The target is tRNA(adenine(34)) deaminase from Bacillota.

Target sequence: MDIKYFTKEMIREAYKAYKLDEIPVGCLIVKNNTIISRSYNTKYSTNIPINHAEILSIINSCKILNSLYLDNCSMFISLEPCTMCTGAIIESRIKNIFIGSSNPFNGFFSKNYYNHLPNLNITWLNDTTSEFLINKFFIKKRTKL

Starting binder sequence: NERLRTPRAKAAIREARDRNKRNGLRAAKAYLFDQVENRGVDILTVLDVIQVVQFGNDPEIEAVLRQ

Computed backbone of the complex, before any changes:
């Protein structure tokens, strides 16, 4: 699996959100080394609080694959998923997630001190560009006031 | 990588490496994203450059920069 390639494409999706004044979170669903779906956060532009990158990617992947479950897929997500999105990941039966940057305040694993979900393999990419975009977004929001 | 062969991409790599050496990776990224926002540089090119600056020593990339 080409982790550098998928990490770059994940960040490209996060940057799309950034350009639309959304929290810059991008998500890929990957099957057989192929991107099945790509999404970015659209919560504010759609006025729908659950329109997180992870949720949109899961929905779209299930439609594209005509499948209830994504157990042969991997997820690349630029920011550690919140509680809602972690629940959706589990329900979708995704077995492998690659996380760009931790989210110590709203991330499910960080906030709940979870380090064991028996059917979910977590790879922490520690991608400094994902973190940089998040920080850049919040600095921009504060100065734009 | 065709995106890294342009004179503009080569200049960006050299400047970003210099800023990384002087002021760290965050400063290099600030420069590179400014190039996307204000100078019309393609986002995929900048992401490739960040990988070069962060991970270094790719023989293919070093060959491109020597040209």
């Amino acid at each position: 699996m080409d982790i550098k390639y998928f990490t770059k494409e994940m960040i490209r999706e996060a940057y799309k959100a950034y350009k639309l004044d959304e929290i810059p979170v991008g998500c890929l669903i990957v099957k057989n080394n192929t991107i099945i779906s790509r999404s970015y956060n659209t919560k504010y532009s759609t006025n729908i609080p659950i329109n997180h990158a992870e949720i949109l990617s899961i929905i779209n992947s299930c439609k594209i694959l005509n499948s209830l479950y994504l157990d042969n897929c991997s997820m690349f997500i630029s920011l550690e998923p919140c509680t809602m999105c972690t629940g959706a990941i589990i329900e979708s039966r995704i077995k492998n997630i690659f996380i760009g940057s931790s989210n110590p305040f709203n991330g499910f694993f960080s906030k709940n001190y979870y380090n064991h979900l028996p059917n979910l393999n977590i790879t922490w990419l520690n991608d400094t560009t994902s973190e940089f975009l998040i920080n850049k977004f919040f600095i921009k929001k504060r100065t734009k006031l | 990588n065709e995106r890294l062969r342009t004179p503009r991409a080569k200049a960006a790599i050299r400047e970003a490496r210099d800023r990384n050496k002087r002021n760290g990776l965050r400063a290099a990224k600030a420069y590179l994203f400014d190039q996307v926002e204000n100078r019309g540089v393609d986002i995929l090119t900048v992401l490739d450059v960040i990988q070069v600056v962060q991970f270094g020593n790719d023989p293919e990339i070093e060959a491109v920069l020597r040209q």

All structures and binding effects described here are model predictions, and experiments might show something different.

The first trial introduces L47Q into the binder, and the target is predicted to find it a far looser partner. In the starting design, L47 of helix 3 lies against the target's K8, I11 and R12, whereas the glutamine variant cannot be placed reliably on the target. I11 and the aliphatic stems of the two basic residues form a largely nonpolar surface, which probably suits leucine better than a polar amide.

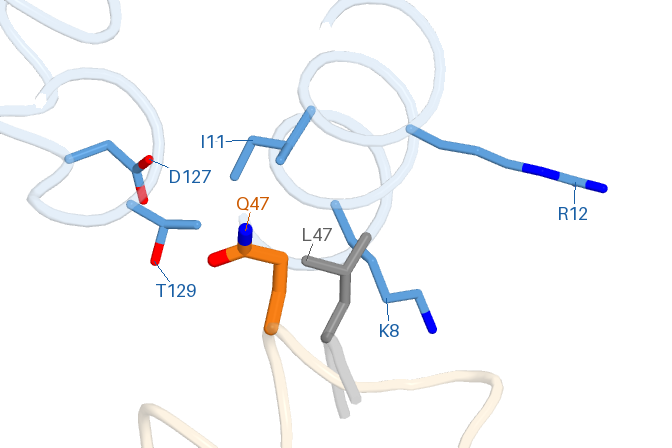
L47Q laid onto the earlier design's pose near K8, I11 and R12, with the old side chain gray, the new one orange and target residues blue. Dashes in these pictures mark polar contacts in a single prediction; the description keeps to bonds found in a majority of the models.

In the next trial, V36A, in helix 2, raises predicted binding greatly. Valine rests on the target's Y15, which alanine only grazes, but the binder's E37 now packs against target Y18 and its L44 against target K8. The smaller residue may allow the helices to settle more favorably on the target. V36A is carried forward in the working design.

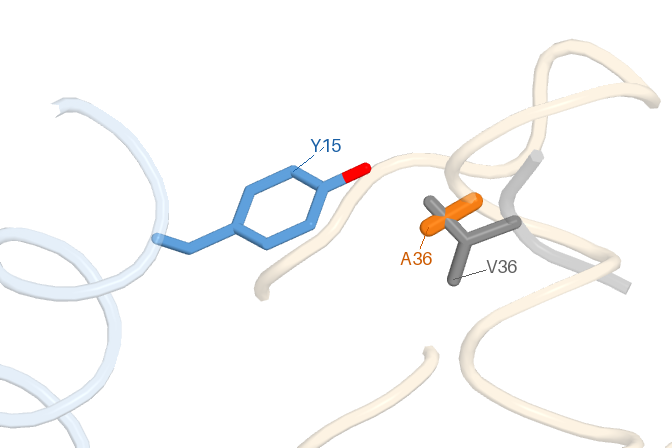
V36A beside the target's Y15.

For L47K, the predicted direction of binding is steeply downward. Leucine's packing against the target's K8, I11 and R12 gives way to an uncertain binding arrangement. Lysine would bring a positive charge between two basic residues, although the similar result with neutral glutamine suggests that losing the nonpolar side chain is enough.

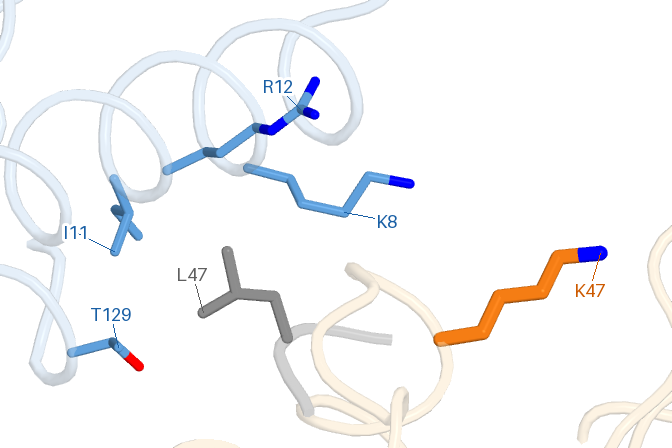
L47K laid onto the earlier design's pose near the target's K8, I11, R12 and T129.

If I43E is engineered into helix 3, the target is expected to hold the binder much more loosely. Isoleucine packs against the target's Y15, and with glutamate the model finds no dependable pose. Covering an aromatic ring with a carboxylate, which is costly to strip of water, is a likely cause.

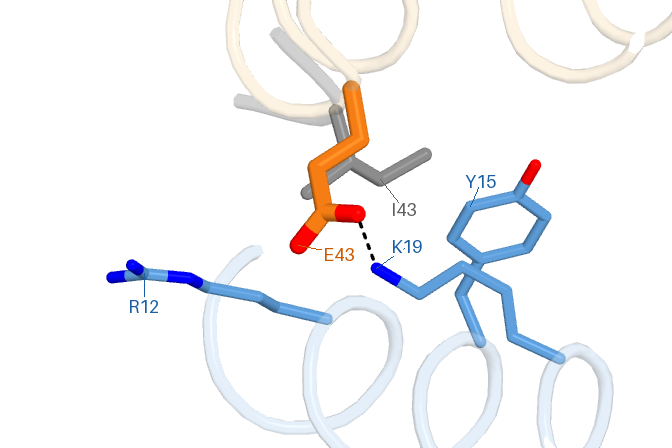
I43E with the target's R12, Y15 and K19.

R3Q, in a loop near the binder's N-terminus, lowers computed binding sharply. Arginine sits close to the like charge of the target's K8, while glutamine makes no lasting contact with the target. Removing a repulsion would ordinarily help, so the contacts do not explain this result.

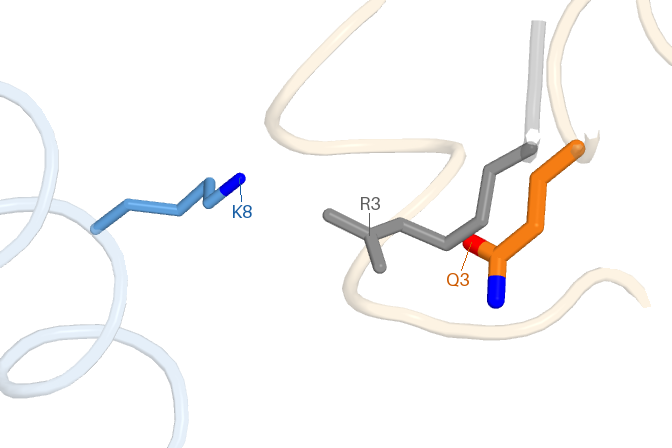
R3Q and the target's K8.

With A30G, predicted binding moves in neither direction to any clear degree. Alanine and glycine at this helix 2 position both just brush the target's F132, so the methyl group seems to contribute little. The working design keeps alanine.

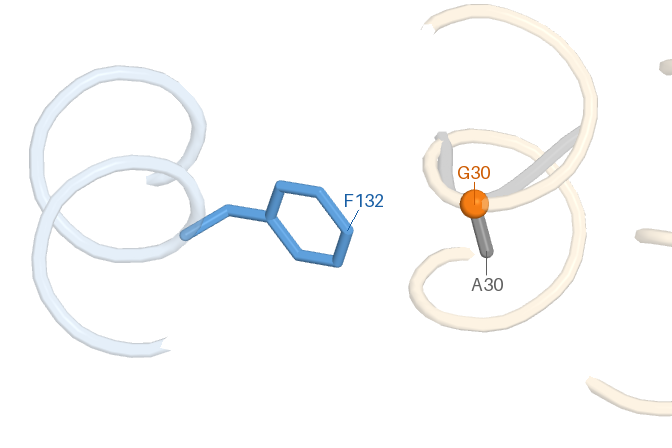
A30G beside the target's F132.

If K29F is introduced into helix 2, the target is predicted to find the binder an essentially unchanged partner. Lysine hydrogen-bonds to the target's T128, including its backbone, and to T129, and it packs against T129 and F132. Phenylalanine gives up the hydrogen bonds but lies against all three residues, while the binder's L44 loses its packing on target K8. Nonpolar contact can apparently stand in for polar bonding here, but without a gain, and lysine stays.

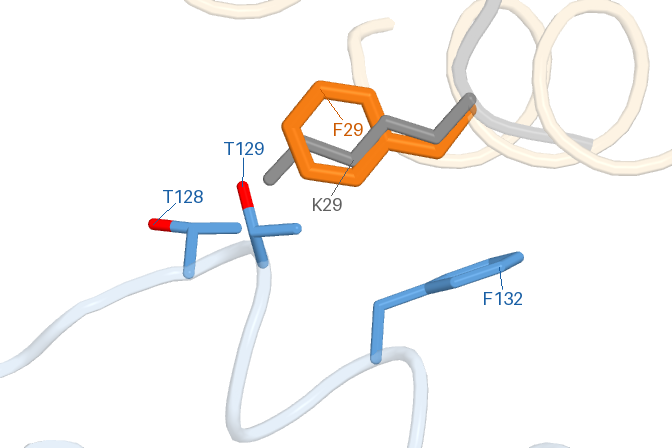
K29F with the target's T128, T129 and F132.

L47W lowers predicted binding, plainly but less severely than the earlier mutations at this position. Tryptophan retains leucine's contacts with the target's K8 and I11, leaves R12, reaches K4, T7 and T129, and hydrogen-bonds to D127. Elsewhere, the backbone of binder A36 gains a hydrogen bond to target Y15 and binder L44 meets target I11, but binder K29 loses its hold on target T129 and the T128 backbone. The large ring probably supplies nonpolar surface at the cost of shifting the overall fit, so a broader footprint need not be a better one.

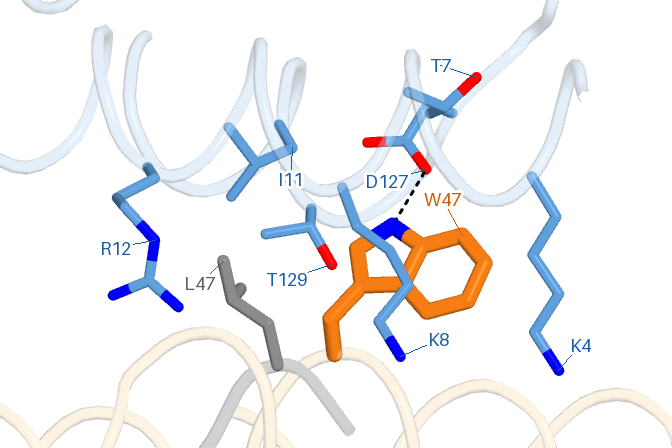
L47W among the target's K4, T7, K8, I11, R12, D127 and T129.

For F33L, computed binding falls steeply. From helix 2, phenylalanine spans the target's Y15, T129, F132 and L133, and the leucine variant has no well-defined pose. Leucine is also hydrophobic, which suggests that this site needs the size or flat shape of the ring as well.

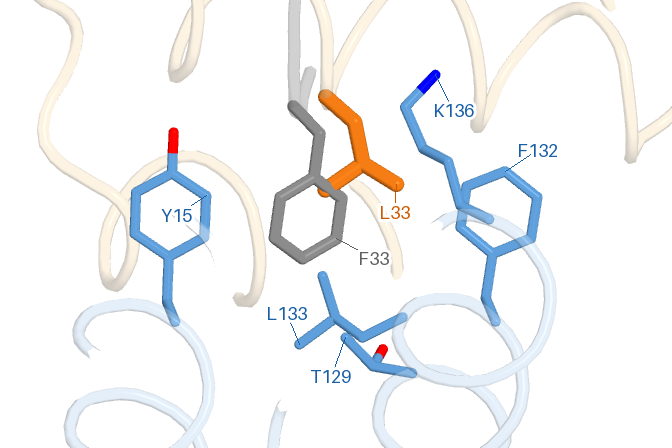
F33L with the target's Y15, T129, F132, L133 and K136.

If F33M is made instead, the target is again predicted to find a far looser partner. The phenylalanine contacts are lost to another uncertain pose. Methionine has more reach than leucine, but its flexible chain seems a poor substitute for a rigid ring between the target's Y15 and F132.

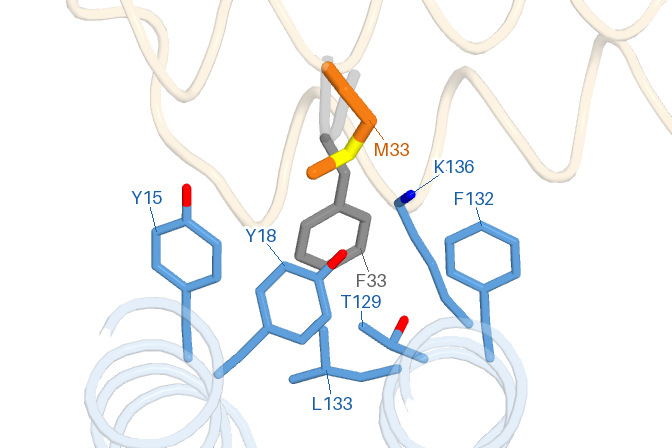
F33M with the target's Y15, Y18, T129, F132, L133 and K136.

D48R, in helix 3, reduces predicted binding greatly. Aspartate forms a salt bridge with the target's K8, and arginine puts a like charge beside that lysine. The binder's Q51 comes to pack on K8, while its L44 and R3 lose their contacts with it. Exchanging attraction for repulsion is the simplest explanation.

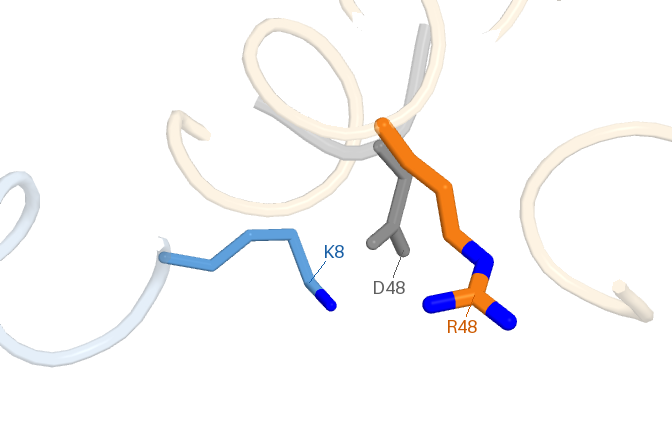
D48R next to the target's K8.

For E37D, in helix 2, the predicted direction is clearly upward. Glutamate packs on the target's Y15 and Y18, hydrogen-bonds to Y18 and forms a salt bridge with K136. Aspartate keeps the bridge, leaves Y18 and hydrogen-bonds to Y15 through both side chain and backbone, while binder A36 now packs against Y15. The shorter acid appears to draw this part of the helix closer to that tyrosine. E37D joins V36A in the working design.

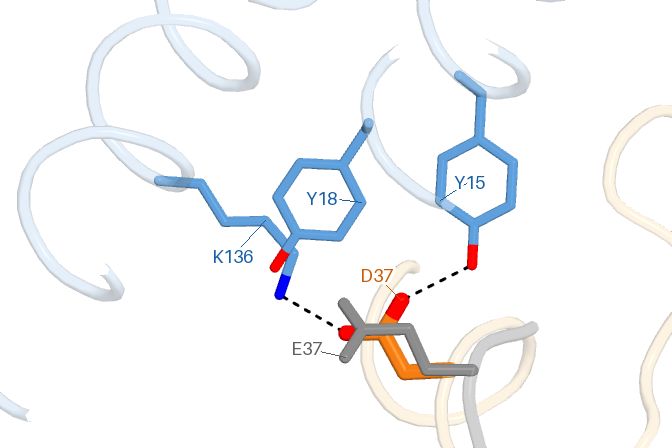
E37D with the target's Y15, Y18 and K136.

If G56F is built into the loop after helix 3, the target is expected to bind far more weakly. Glycine makes no consistent target contact, yet the phenylalanine variant cannot be positioned with confidence. Interface contacts offer no explanation, though the loop may need a backbone conformation that glycine adopts most easily.

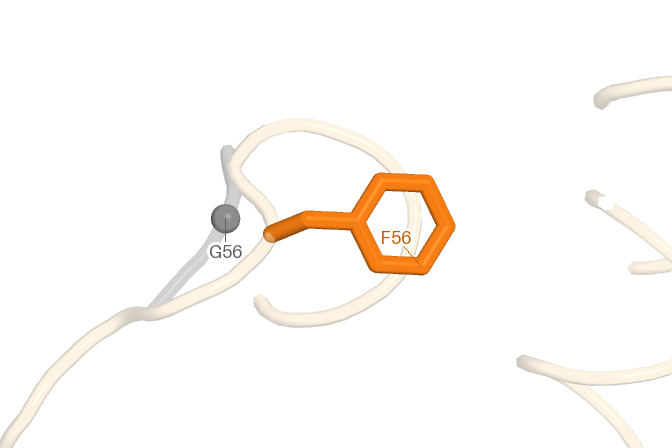
G56F laid onto the earlier design's pose, with no target residue close enough to be drawn.

N20S keeps predicted binding about steady. Neither asparagine nor serine at this helix 1 position touches the target consistently, which fits a neutral exchange of polar residues away from the interface. The mutation is not retained.

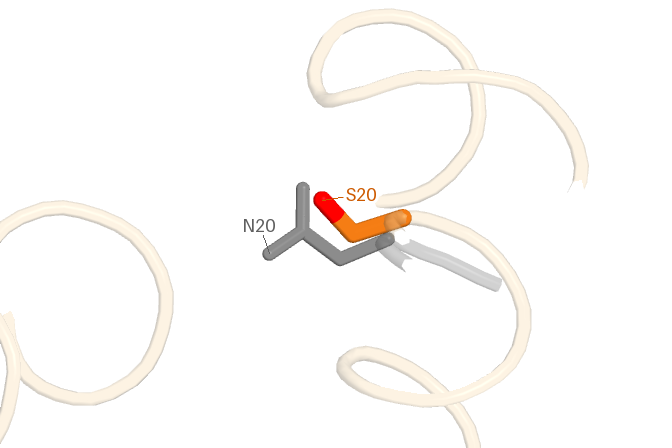
N20S, with no target residue close enough to be drawn.

For D48Y, modelled binding drops a long way. The salt bridge to the target's K8 is replaced by a glancing contact, and binder R3 no longer lies near that lysine. Since neutral tyrosine fares about as badly as arginine, loss of the acid probably matters even without added repulsion.

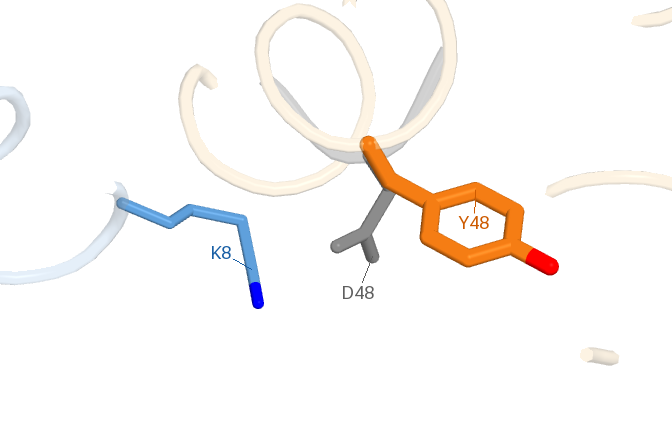
D48Y next to the target's K8.

If A36V restores the original valine, the target is predicted to find a much looser partner. Both residues pack on the target's Y15 in this background, and binder F33 gains contact with target L133, but the backbone of binder D37 loses its hydrogen bond to Y15. The branched side chain may prevent a close approach, in agreement with the earlier comparison at this position.

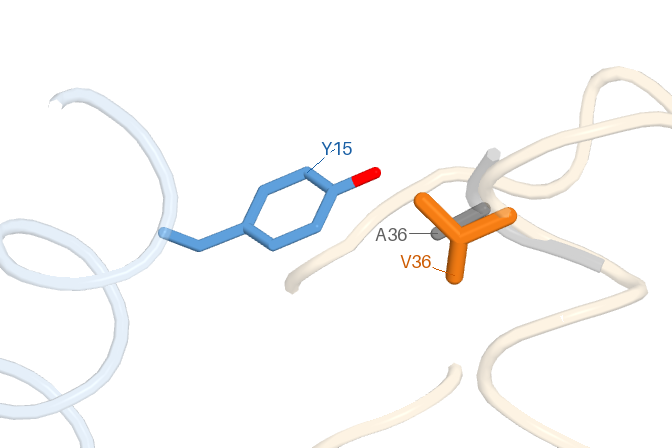
A36V beside the target's Y15.

F33H lowers predicted binding sharply. In the working design, phenylalanine contacts the target's Y15, T129, F132 and K136, whereas histidine leaves the pose unresolved. Histidine is aromatic but smaller and more polar, so together with leucine and methionine it suggests a need for a ring that is both large and nonpolar.

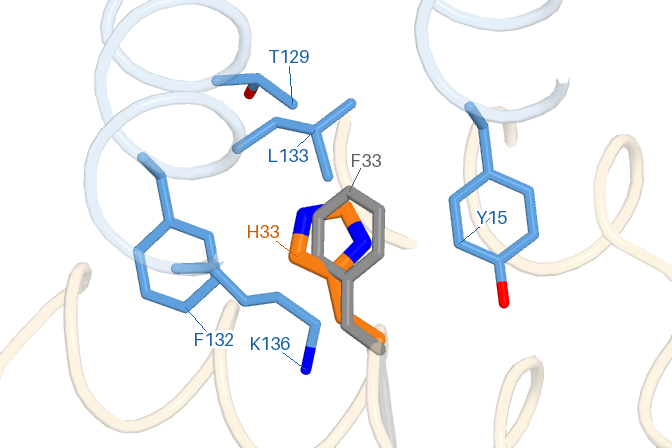
F33H laid onto the earlier design's pose near the target's Y15, T129, F132, L133 and K136.

For L25Y, in helix 2, the computed direction is plainly downward. Leucine and tyrosine each make only marginal contact with the target's T128, so the contacts leave the decline unexplained.

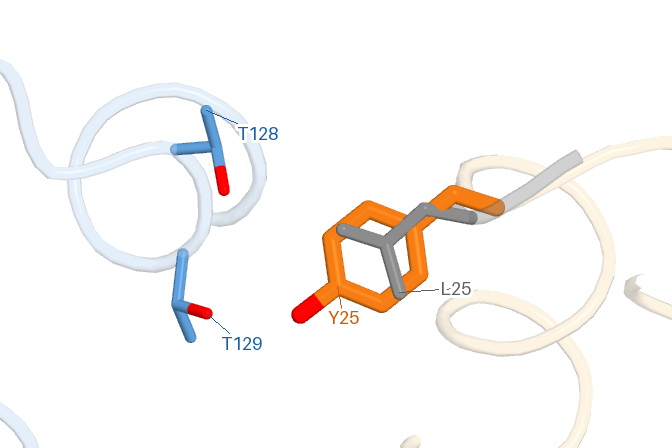
L25Y near the target's T128 and T129.

If F55D is engineered into helix 3, the target is predicted to find the binder a tighter partner. Phenylalanine packs against the target's K4, which aspartate scarcely touches, and binder Q51 loses a hydrogen bond to the K4 backbone. These losses do not account for the gain. An acid may suit the positive surroundings of K4 and K8, although no new salt bridge appears. F55D is carried forward.

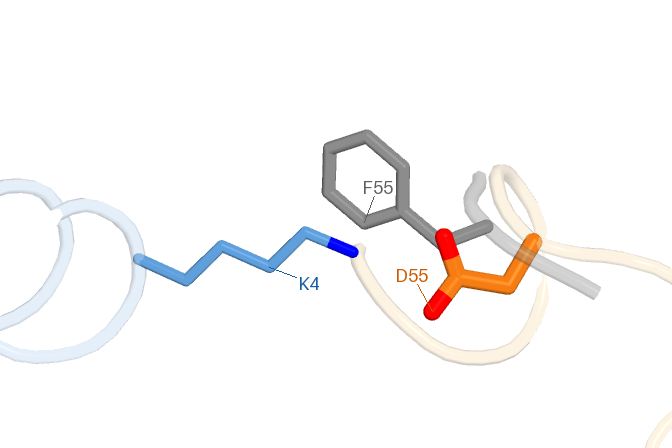
F55D beside the target's K4.

The best design overall therefore combines V36A, E37D and F55D. It is predicted to bind far better than the starting design, and its interface is modelled with confidence.

Final binder sequence: NERLRTPRAKAAIREARDRNKRNGLRAAKAYLFDQADNRGVDILTVLDVIQVVQDGNDPEIEAVLRQ

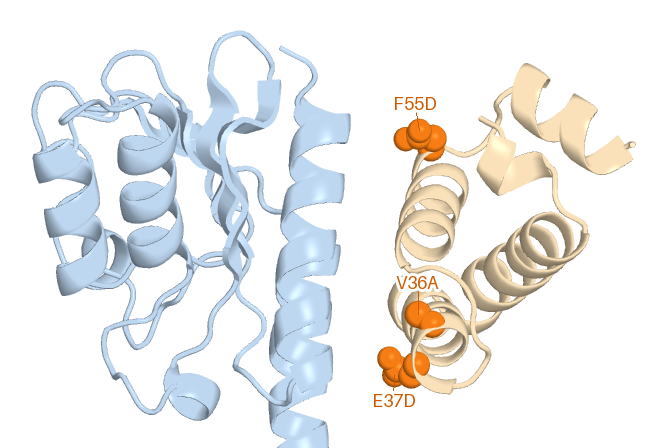
The final complex, with the target pale blue, the binder pale orange and the side chains that differ from the start as orange spheres.

The predictions favor a binder whose helices 2 and 3 present closely fitted nonpolar side chains, flanked by acids. The core consists of phenylalanine at binder position 33, against the target's Y15, T129, F132, L133 and K136; isoleucine at 43, against Y15; and leucine at 47, against K8 and I11. Binder L44, which was not varied, adds packing on the target's K8 and R12. Near target Y15, short side chains are preferred: alanine at binder position 36, and aspartate at 37, which also pairs with target K136. Aspartate is favored at 48, as the partner of target K8, and over phenylalanine at 55, while position 29 accepts either lysine or phenylalanine.

The predictions weigh against polar or charged residues in the core, leucine or methionine at 33, extra bulk at 36 or 47, and loss of the acid at 48. They also favor keeping the binder's R3, L25 and G56, even though their contacts with the target do not show why.